Interviewer: What surface of the target does this binder cover?

Designer: The target is a HotDog ACOT-type domain-containing protein from an unclassified Oleiphilus, possibly just one domain of it. The starting design, an 82-residue minibinder, covers its N-terminal segment and nearby loops and strands. All structures and outcomes here come from computation, not experiment.

Interviewer: The target sequence is MTLFEGLRPSPDSELMLKVSATGASTNVHGDVYAGWLLDQMDTAATLCATKLSKGRCSTVAVENIQFQSPINVGDLVSFYARLEDSGRSSMVVVVEVFAEQSTSNVNAKVTEGRFTLVAIDQQGAIRQIL

The starting binder, our first parent sequence, is SLSLAEQAKRTMGAAGLNMTDKDGEELADILRKNPDDRAEFDRIMALLAAGDMAAARESAHAFIQRLFERAEREDRDDRDDR

A model of the two together, with the target as the first chain:
Amino acid sequence: MTLFEGLRPSPDSELMLKVSATGASTNVHGDVYAGWLLDQMDTAATLCATKLSKGRCSTVAVENIQFQSPINVGDLVSFYARLEDSGRSSMVVVVEVFAEQSTSNVNAKVTEGRFTLVAIDQQGAIRQIL
Amino acid sequence: SLSLAEQAKRTMGAAGLNMTDKDGEELADILRKNPDDRAEFDRIMALLAAGDMAAARESAHAFIQRLFERAEREDRDDRDDR
């Protein structure tokens, strides 16, 4: 029996990043910067898209981000990604973010975001995926 | 007025654990059936009402962890009893 499936990453998702929230990622009051969080999410989306398209990608849109839970300094933050859709050059990657206290196996979902990336060549021009 | 499932979902969400509607229904079923679980849920609500958000988060995580562990034991026992 799988209780509380909404507290878990989607089955098709893959862990891309696991990082500790540090003082460098927080303001003077201990609040994690939204910009830091978005940067990490974009990195996770890019890793996912790069694996799938076997080359450089560029983020062209980010949408549907809602910050659902706070992150505290010392929390271990996990970034999961899955491919939701793809076209000739584009990929839609959903990133799910979870935070955990160091003494718990329970991961609180912090946020989710939908990233649209395009495959690009070494000159920065749009290329087809494979 | 809020159903128990909606209250469960909102309480756990305020404590940092964002539940789906289905998760809320599952927790509500547990709370109806187990007075000790209901008491622990009520303690989380009291911590939120007192504004002790760190303790509320810690208690909510521990509560869900315990429920996960109990469900895992019950699943193993059911399979082993055949």

Binder G16 hydrogen-bonds through its backbone to target S69, D23 bonds to the backbone of target E5 and G6, and both D23 and L67 lie against target F4. Do G16->Q, D23->F and L67->I together gain affinity?

Designer: No, predicted affinity falls, and no reliable pose emerges. Phenylalanine cannot make aspartate's side-chain hydrogen bonds, which may matter, but any of these swaps could be responsible.

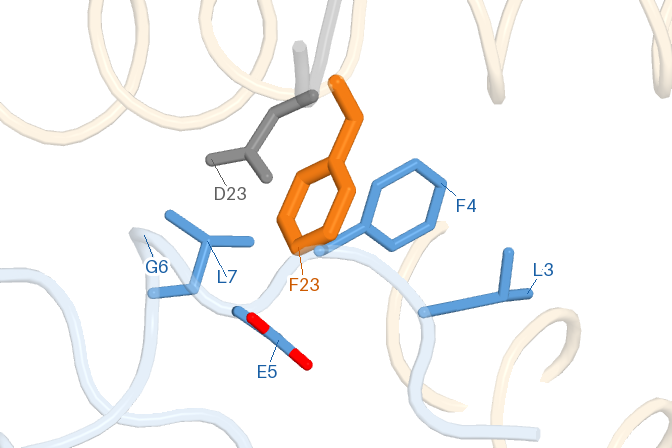
D23->F, overlaid on the parent pose by target L3 to L7, with the old side chain gray, the new one orange and target residues blue. These views use one predicted model apiece and draw its polar contacts as dashes; some don't hold up in repeat predictions, and the text doesn't count them.

Interviewer: In the binder's second helix, E26 touches target L3 and F4 and bonds to the F4 backbone. In its fourth, I64 contacts target F4 and V106. Do E26->W and I64->Q weaken or strengthen the grip?

Designer: They weaken the modelled grip, leaving the placement uncertain. Plausibly, tryptophan loses the backbone bond, while glutamine puts a polar group against greasy neighbours.

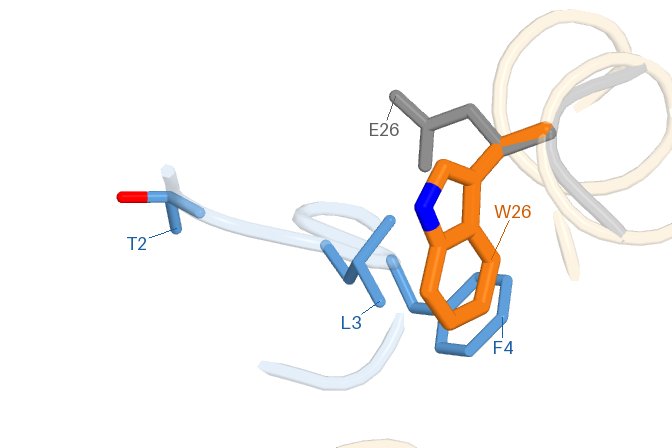
E26->W, overlaid on the parent pose by target T2, L3 and F4.

Interviewer: Binder K22 and D75 only graze target E5 and M1 respectively, while D23 holds the target backbone. Would you expect K22->R, D23->G and D75->Q to help engagement?

Designer: No, predicted engagement is about the same, so the parent sequence stays. The pose is different, though: R22 and Q75 bond to the backbone of target G124 and I126 respectively, and G23 brushes target V60. The tie therefore does not show that the original pose can spare D23.

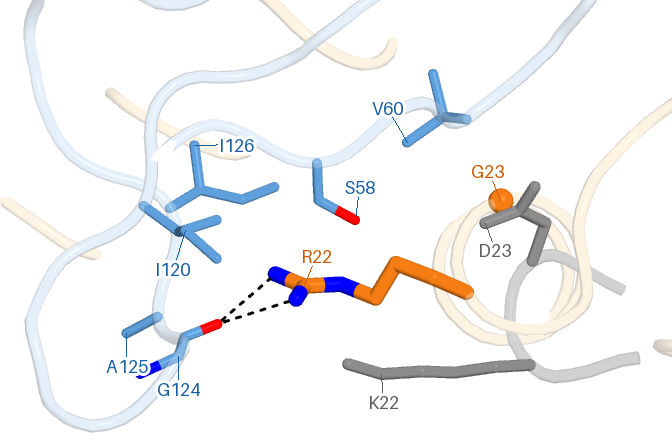
K22->R and D23->G, with the old binder overlaid on the new pose near target V60, G124 and I126.

Interviewer: Binder L67 rests on target F4, and A71 on target L3. Hypothetically, would L67->Y and A71->F make binding worse or better?

Designer: Worse, by prediction, with no dependable pose. Two added rings may crowd a spot that suits smaller side chains.

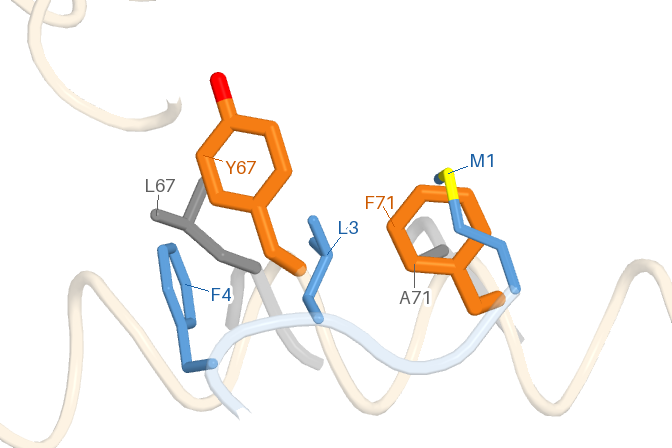
L67->Y and A71->F, overlaid on the parent pose by target M1, L3 and F4.

Interviewer: In a binder loop, G16 bonds to target S69, and N18 touches target Q68 and bonds to its backbone. Are G16->E and N18->S gain-of-affinity swaps?

Designer: No, the pair lowers computed affinity, and the pose becomes doubtful. The loop may need glycine's flexibility, or serine may be too short.

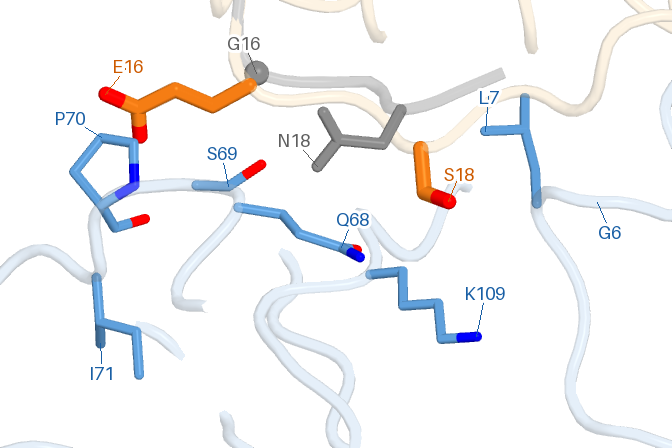
G16->E and N18->S, overlaid on the parent pose near target Q68, S69 and P70.

Interviewer: Binder E26 bonds to the target F4 backbone, H61 touches target V106, and Q65 touches target N105 and V106. What do E26->K, H61->Y and Q65->M do to the grip?

Designer: They loosen it in the prediction, and no convincing complex forms. Lysine cannot accept a hydrogen bond as glutamate does, which is one possible cause.

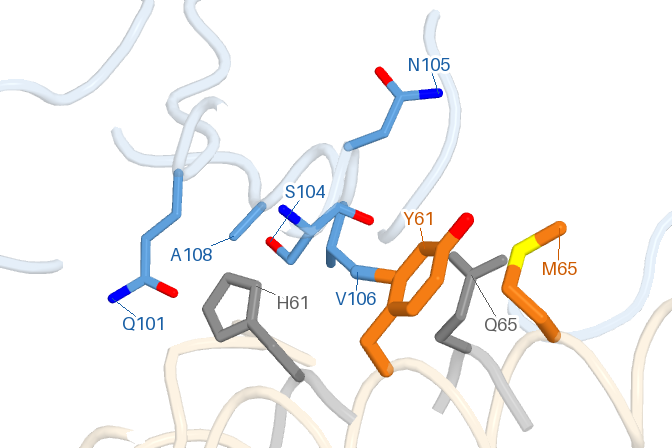
H61->Y and Q65->M near target Q101, N105 and V106.

Interviewer: Binder L17 sits against target V106 and A108, E26 against target L3 and F4, and I30 against target L3. Should L17->V, E26->R and I30->E help the binder engage?

Designer: No, they should hinder it, and the model finds no secure placement. Shortening one hydrophobic contact, charging another and reversing the charge at binder position 26 could each contribute.

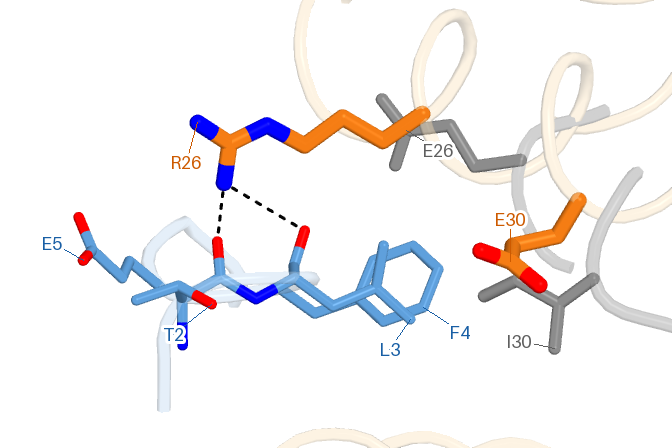
E26->R and I30->E beside target T2 to E5.

Interviewer: Binder H61 contacts target V106. Would H61->Y alone make binding worse or better?

Designer: Neither, as predicted, so the parent sequence is retained. Y61 also lies against target V106, one ring apparently doing the other's job.

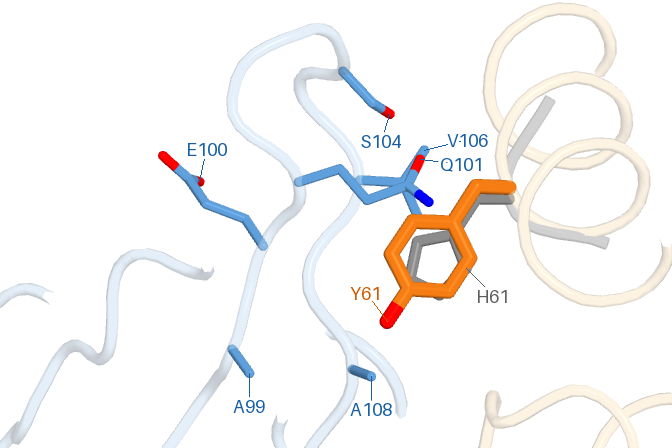
H61->Y near target A99, Q101 and V106.

Interviewer: Binder L17 touches target V106 and A108, while N18 and E26 bond to the backbone of target Q68 and F4 respectively. Do L17->S, N18->D and E26->Y raise affinity?

Designer: No, expected affinity drops, with no trustworthy pose. Serine gives up hydrophobic surface, aspartate lacks asparagine's donor group and tyrosine adds bulk, but their effects cannot be separated.

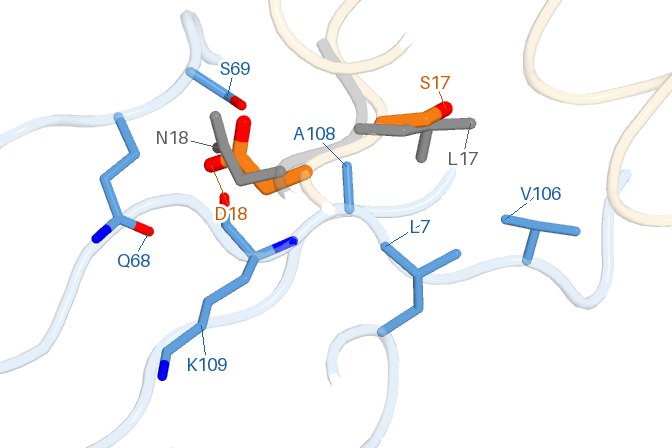
L17->S and N18->D, overlaid on the parent pose near target Q68, V106 and A108.

Interviewer: Binder Q65 meets target N105 and V106, F68 meets target F4 and R8, and D75 skims target M1. Do Q65->M, F68->W and D75->T weaken or strengthen the grip?

Designer: Neither: the computed grip is essentially unchanged, and the parent sequence stands. W68 bonds to the target L3 backbone and spreads over target L3, F4, L7, R8, N107 and A108. But the pose shifts, M65 only brushes target N107, T75 has no lasting contact and binder H61 leaves target V106. Gains and losses may cancel.

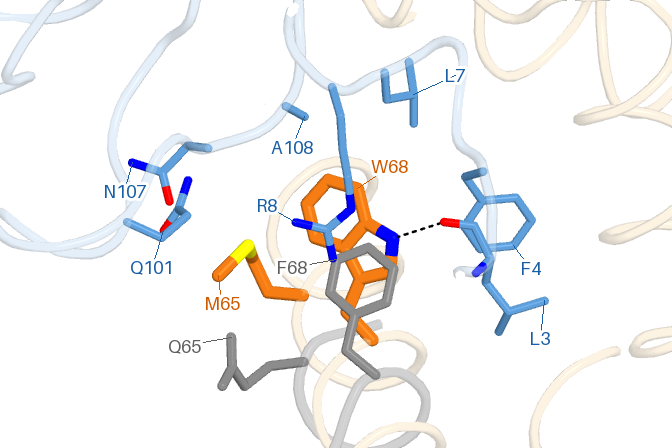
F68->W and Q65->M near target L3, F4, R8 and N107.

Interviewer: Binder E58 has no steady partner, H61 touches target V106, and F68 touches target F4 and R8. Would you expect E58->Q, H61->R and F68->R to help?

Designer: Yes, they should help, and this design becomes the parent sequence. Q58 merely grazes target Q101, but R61 bonds to the target A99 backbone and R68 to that of target L3 and F4. Binder R57 also gains a bond to target N72. These bonds may outweigh placing R68 near the like charge of target R8.

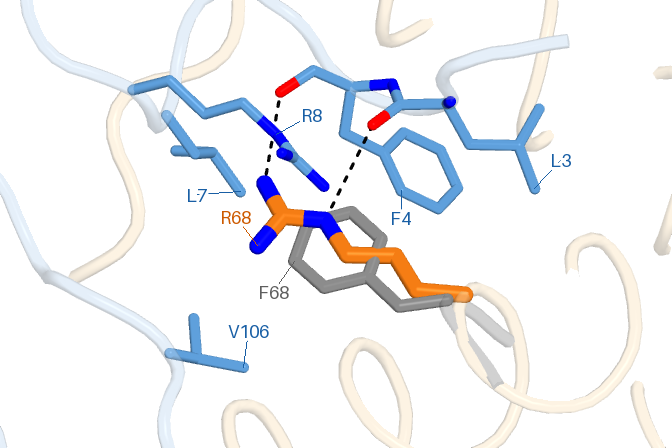
F68->R among target L3, F4, L7 and R8.

Interviewer: In this parent sequence, E26 bonds to the target F4 backbone and I30 lightly touches target L3 and F4. Would E26->D and I30->G make binding worse or better?

Designer: Far worse in the prediction, without a credible pose. Aspartate keeps the charge but may not reach, and glycine removes a side chain and can destabilize a helix.

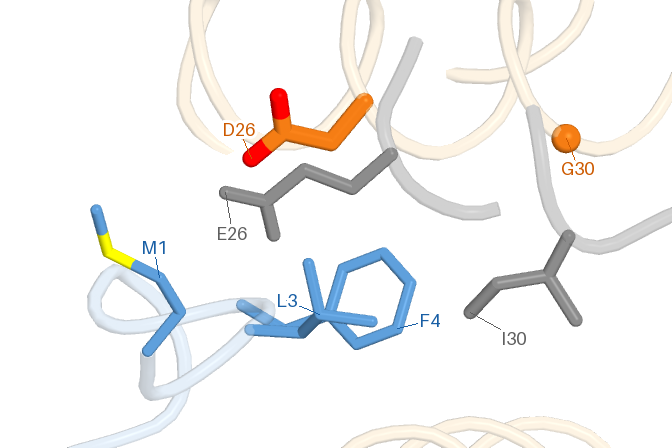
E26->D and I30->G beside target M1, L3 and F4.

Interviewer: Binder N18 now just brushes target G6, L7 and Q68, while R61 touches target V106 and bonds to the target A99 backbone. Do N18->M and R61->Y gain affinity?

Designer: No, predicted affinity falls sharply, and the pose is unresolved. Tyrosine was tolerated here earlier, which casts some suspicion on methionine, but the contacts don't explain so large a loss.

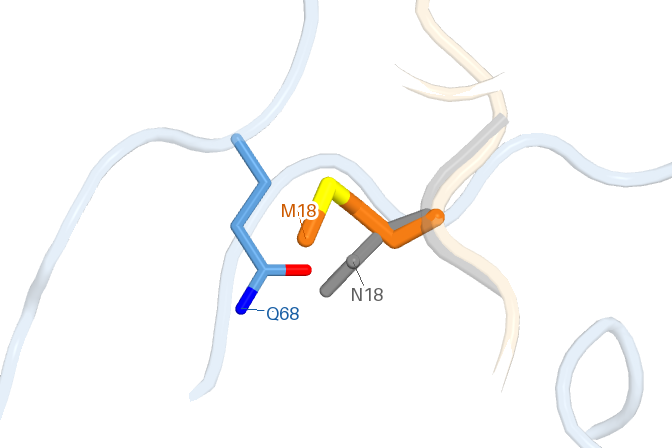
N18->M, overlaid on the parent pose beside target Q68.

Interviewer: Binder N18 makes those faint contacts, R57 bonds to target P70 and N72 and forms a salt bridge with target D75, and R68 bonds to target L3 and F4. How do N18->L, R57->F and R68->W affect the grip?

Designer: They strengthen the modelled grip, giving a new parent sequence. L18 makes a backbone-to-backbone bond with target K109 and lies along that strand, against K109, T111 and E112. F57 only rests on target P70. W68 keeps the target L3 bond and covers target L3, F4, L7 and R8. Broader packing and relief of the repulsion from target R8 may both contribute.

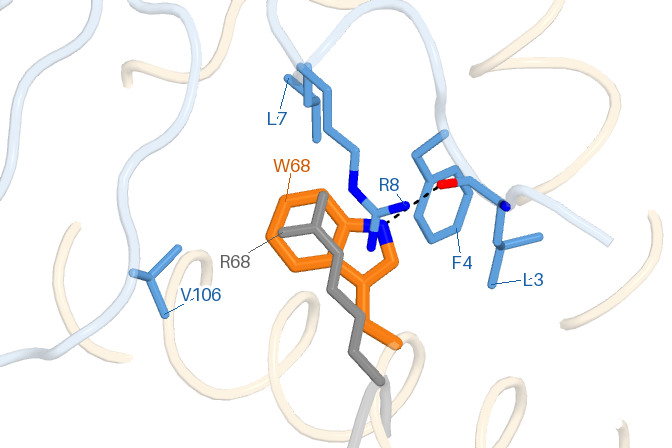
R68->W among target L3, F4, L7 and R8.

Interviewer: Binder F57 leans on target P70. Should F57->R, restoring the original residue, help engagement?

Designer: Yes, it is predicted to help, and it is carried forward. R57 again bonds to target N72, suggesting that this polar patch prefers a hydrogen-bond donor to a bare ring. The previous design probably improved despite its phenylalanine.

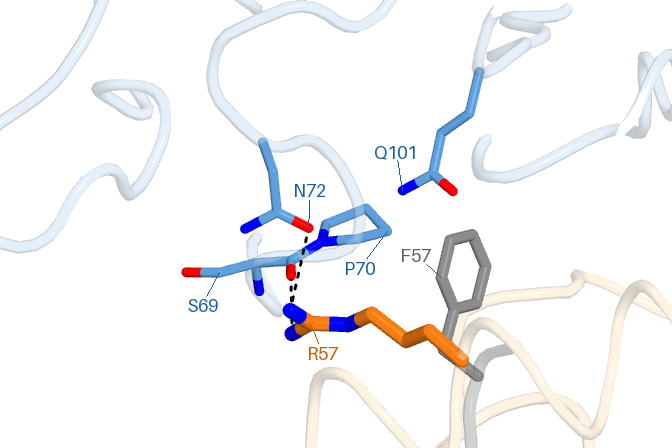
F57->R near target P70, N72 and Q101.

Interviewer: Binder E26 touches target L3 and F4 and bonds to the F4 backbone, while R61 now only skims target A99, V106 and their neighbours. Would E26->Q and R61->Y make binding worse or better?

Designer: Better, by computation, and both enter the parent sequence. Q26 bonds to the backbone of target T2 as well as F4, plausibly because an amide keeps glutamate's reach while both donating and accepting. Y61 bonds to the target A99 backbone and contacts target A99, Q101 and V106, and binder R57 regains its salt bridge. Given tyrosine's mixed history, any benefit from it may depend on context.

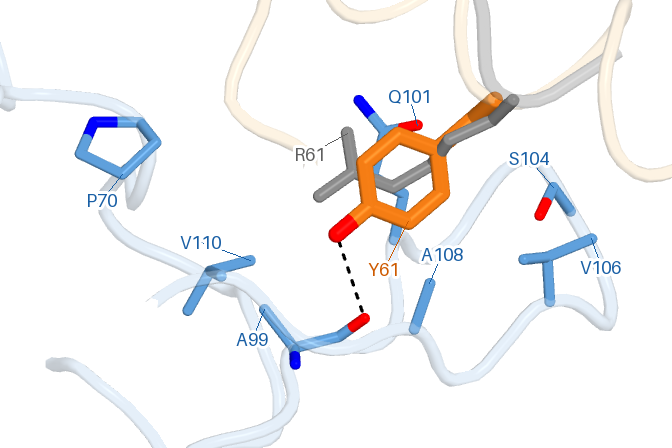
R61->Y near target A99, Q101 and V106.

Interviewer: Binder R57 engages target P70, N72, D75 and Q101, while E72 hardly reaches target M1. Are R57->K and E72->D gain-of-affinity swaps?

Designer: No, predicted affinity is about level, so neither is kept. K57 loses target P70 but retains the other partners, and D72 stays peripheral. A long, positive side chain seems to do most of the job.

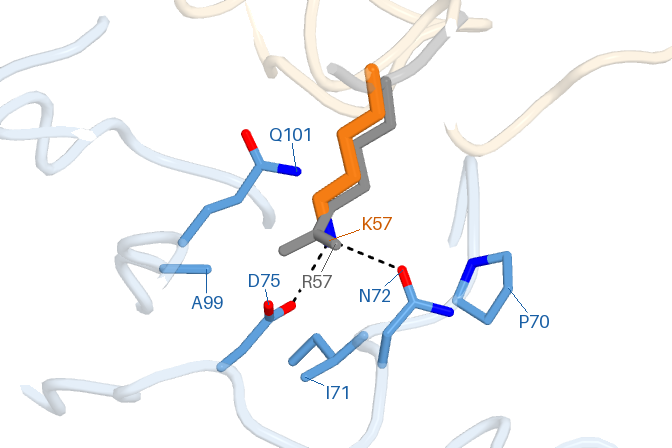
R57->K near target P70, N72, D75 and Q101.

Interviewer: Binder D23 lies against target F4 and bonds to the backbone of target E5 and G6. Does D23->Q weaken or strengthen the grip?

Designer: It greatly weakens the predicted grip, and no reliable pose remains. A short carboxylate probably suits the backbone NH groups at the start of that target helix, whereas glutamine is longer and uncharged.

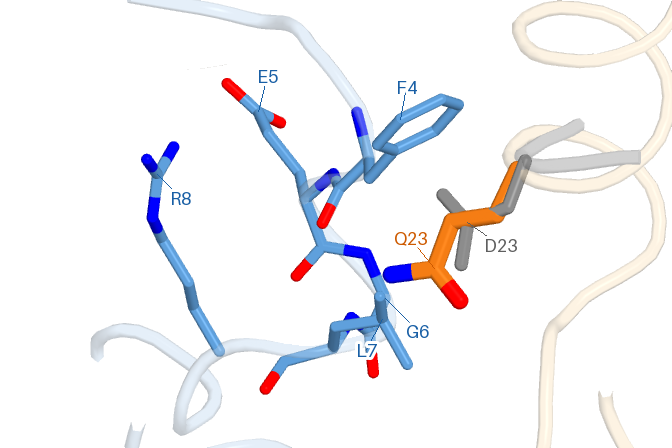
D23->Q, overlaid on the parent pose by target F4 to R8.

Interviewer: Which design comes out best overall?

Designer: The one reached with E26->Q and R61->Y, which also differs from the start by N18->L, E58->Q and F68->W. Its predicted binding is far better than the start's, with a confidently modelled interface.

Its sequence is SLSLAEQAKRTMGAAGLLMTDKDGEQLADILRKNPDDRAEFDRIMALLAAGDMAAARQSAYAFIQRLWERAEREDRDDRDDR

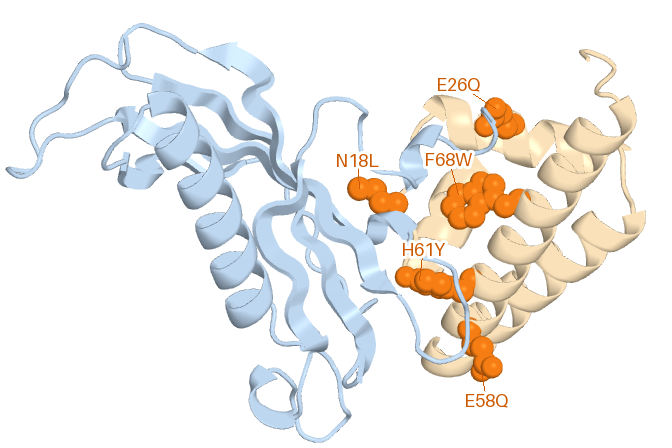
The whole final complex, target pale blue and binder pale orange, with side chains that differ from the start as orange spheres.

Interviewer: What does this target want from a binder?

Designer: The predictions favor a hydrophobic cradle for target L3, F4 and L7, built from binder M19, L27, I30, I64, L67, W68 and A71. Beside it, they favor hydrogen bonds to the target's backbone, from aspartate at binder position 23, glutamine at 26 and tryptophan at 68. Further out, binder L18 follows the target strand from K109 to E112, Y61 meets target A99 and V106, and arginine or lysine at 57 pairs with target N72 and D75.

They argue against replacing binder D23, which costs the original pose in every design that tries it, and against phenylalanine at 57. Also disfavored, though seen only in combined swaps, are bulky, positive or shortened side chains at binder position 26, replacing G16, shrinking L17, polar residues at 30 or 64, and rings at 67 and 71.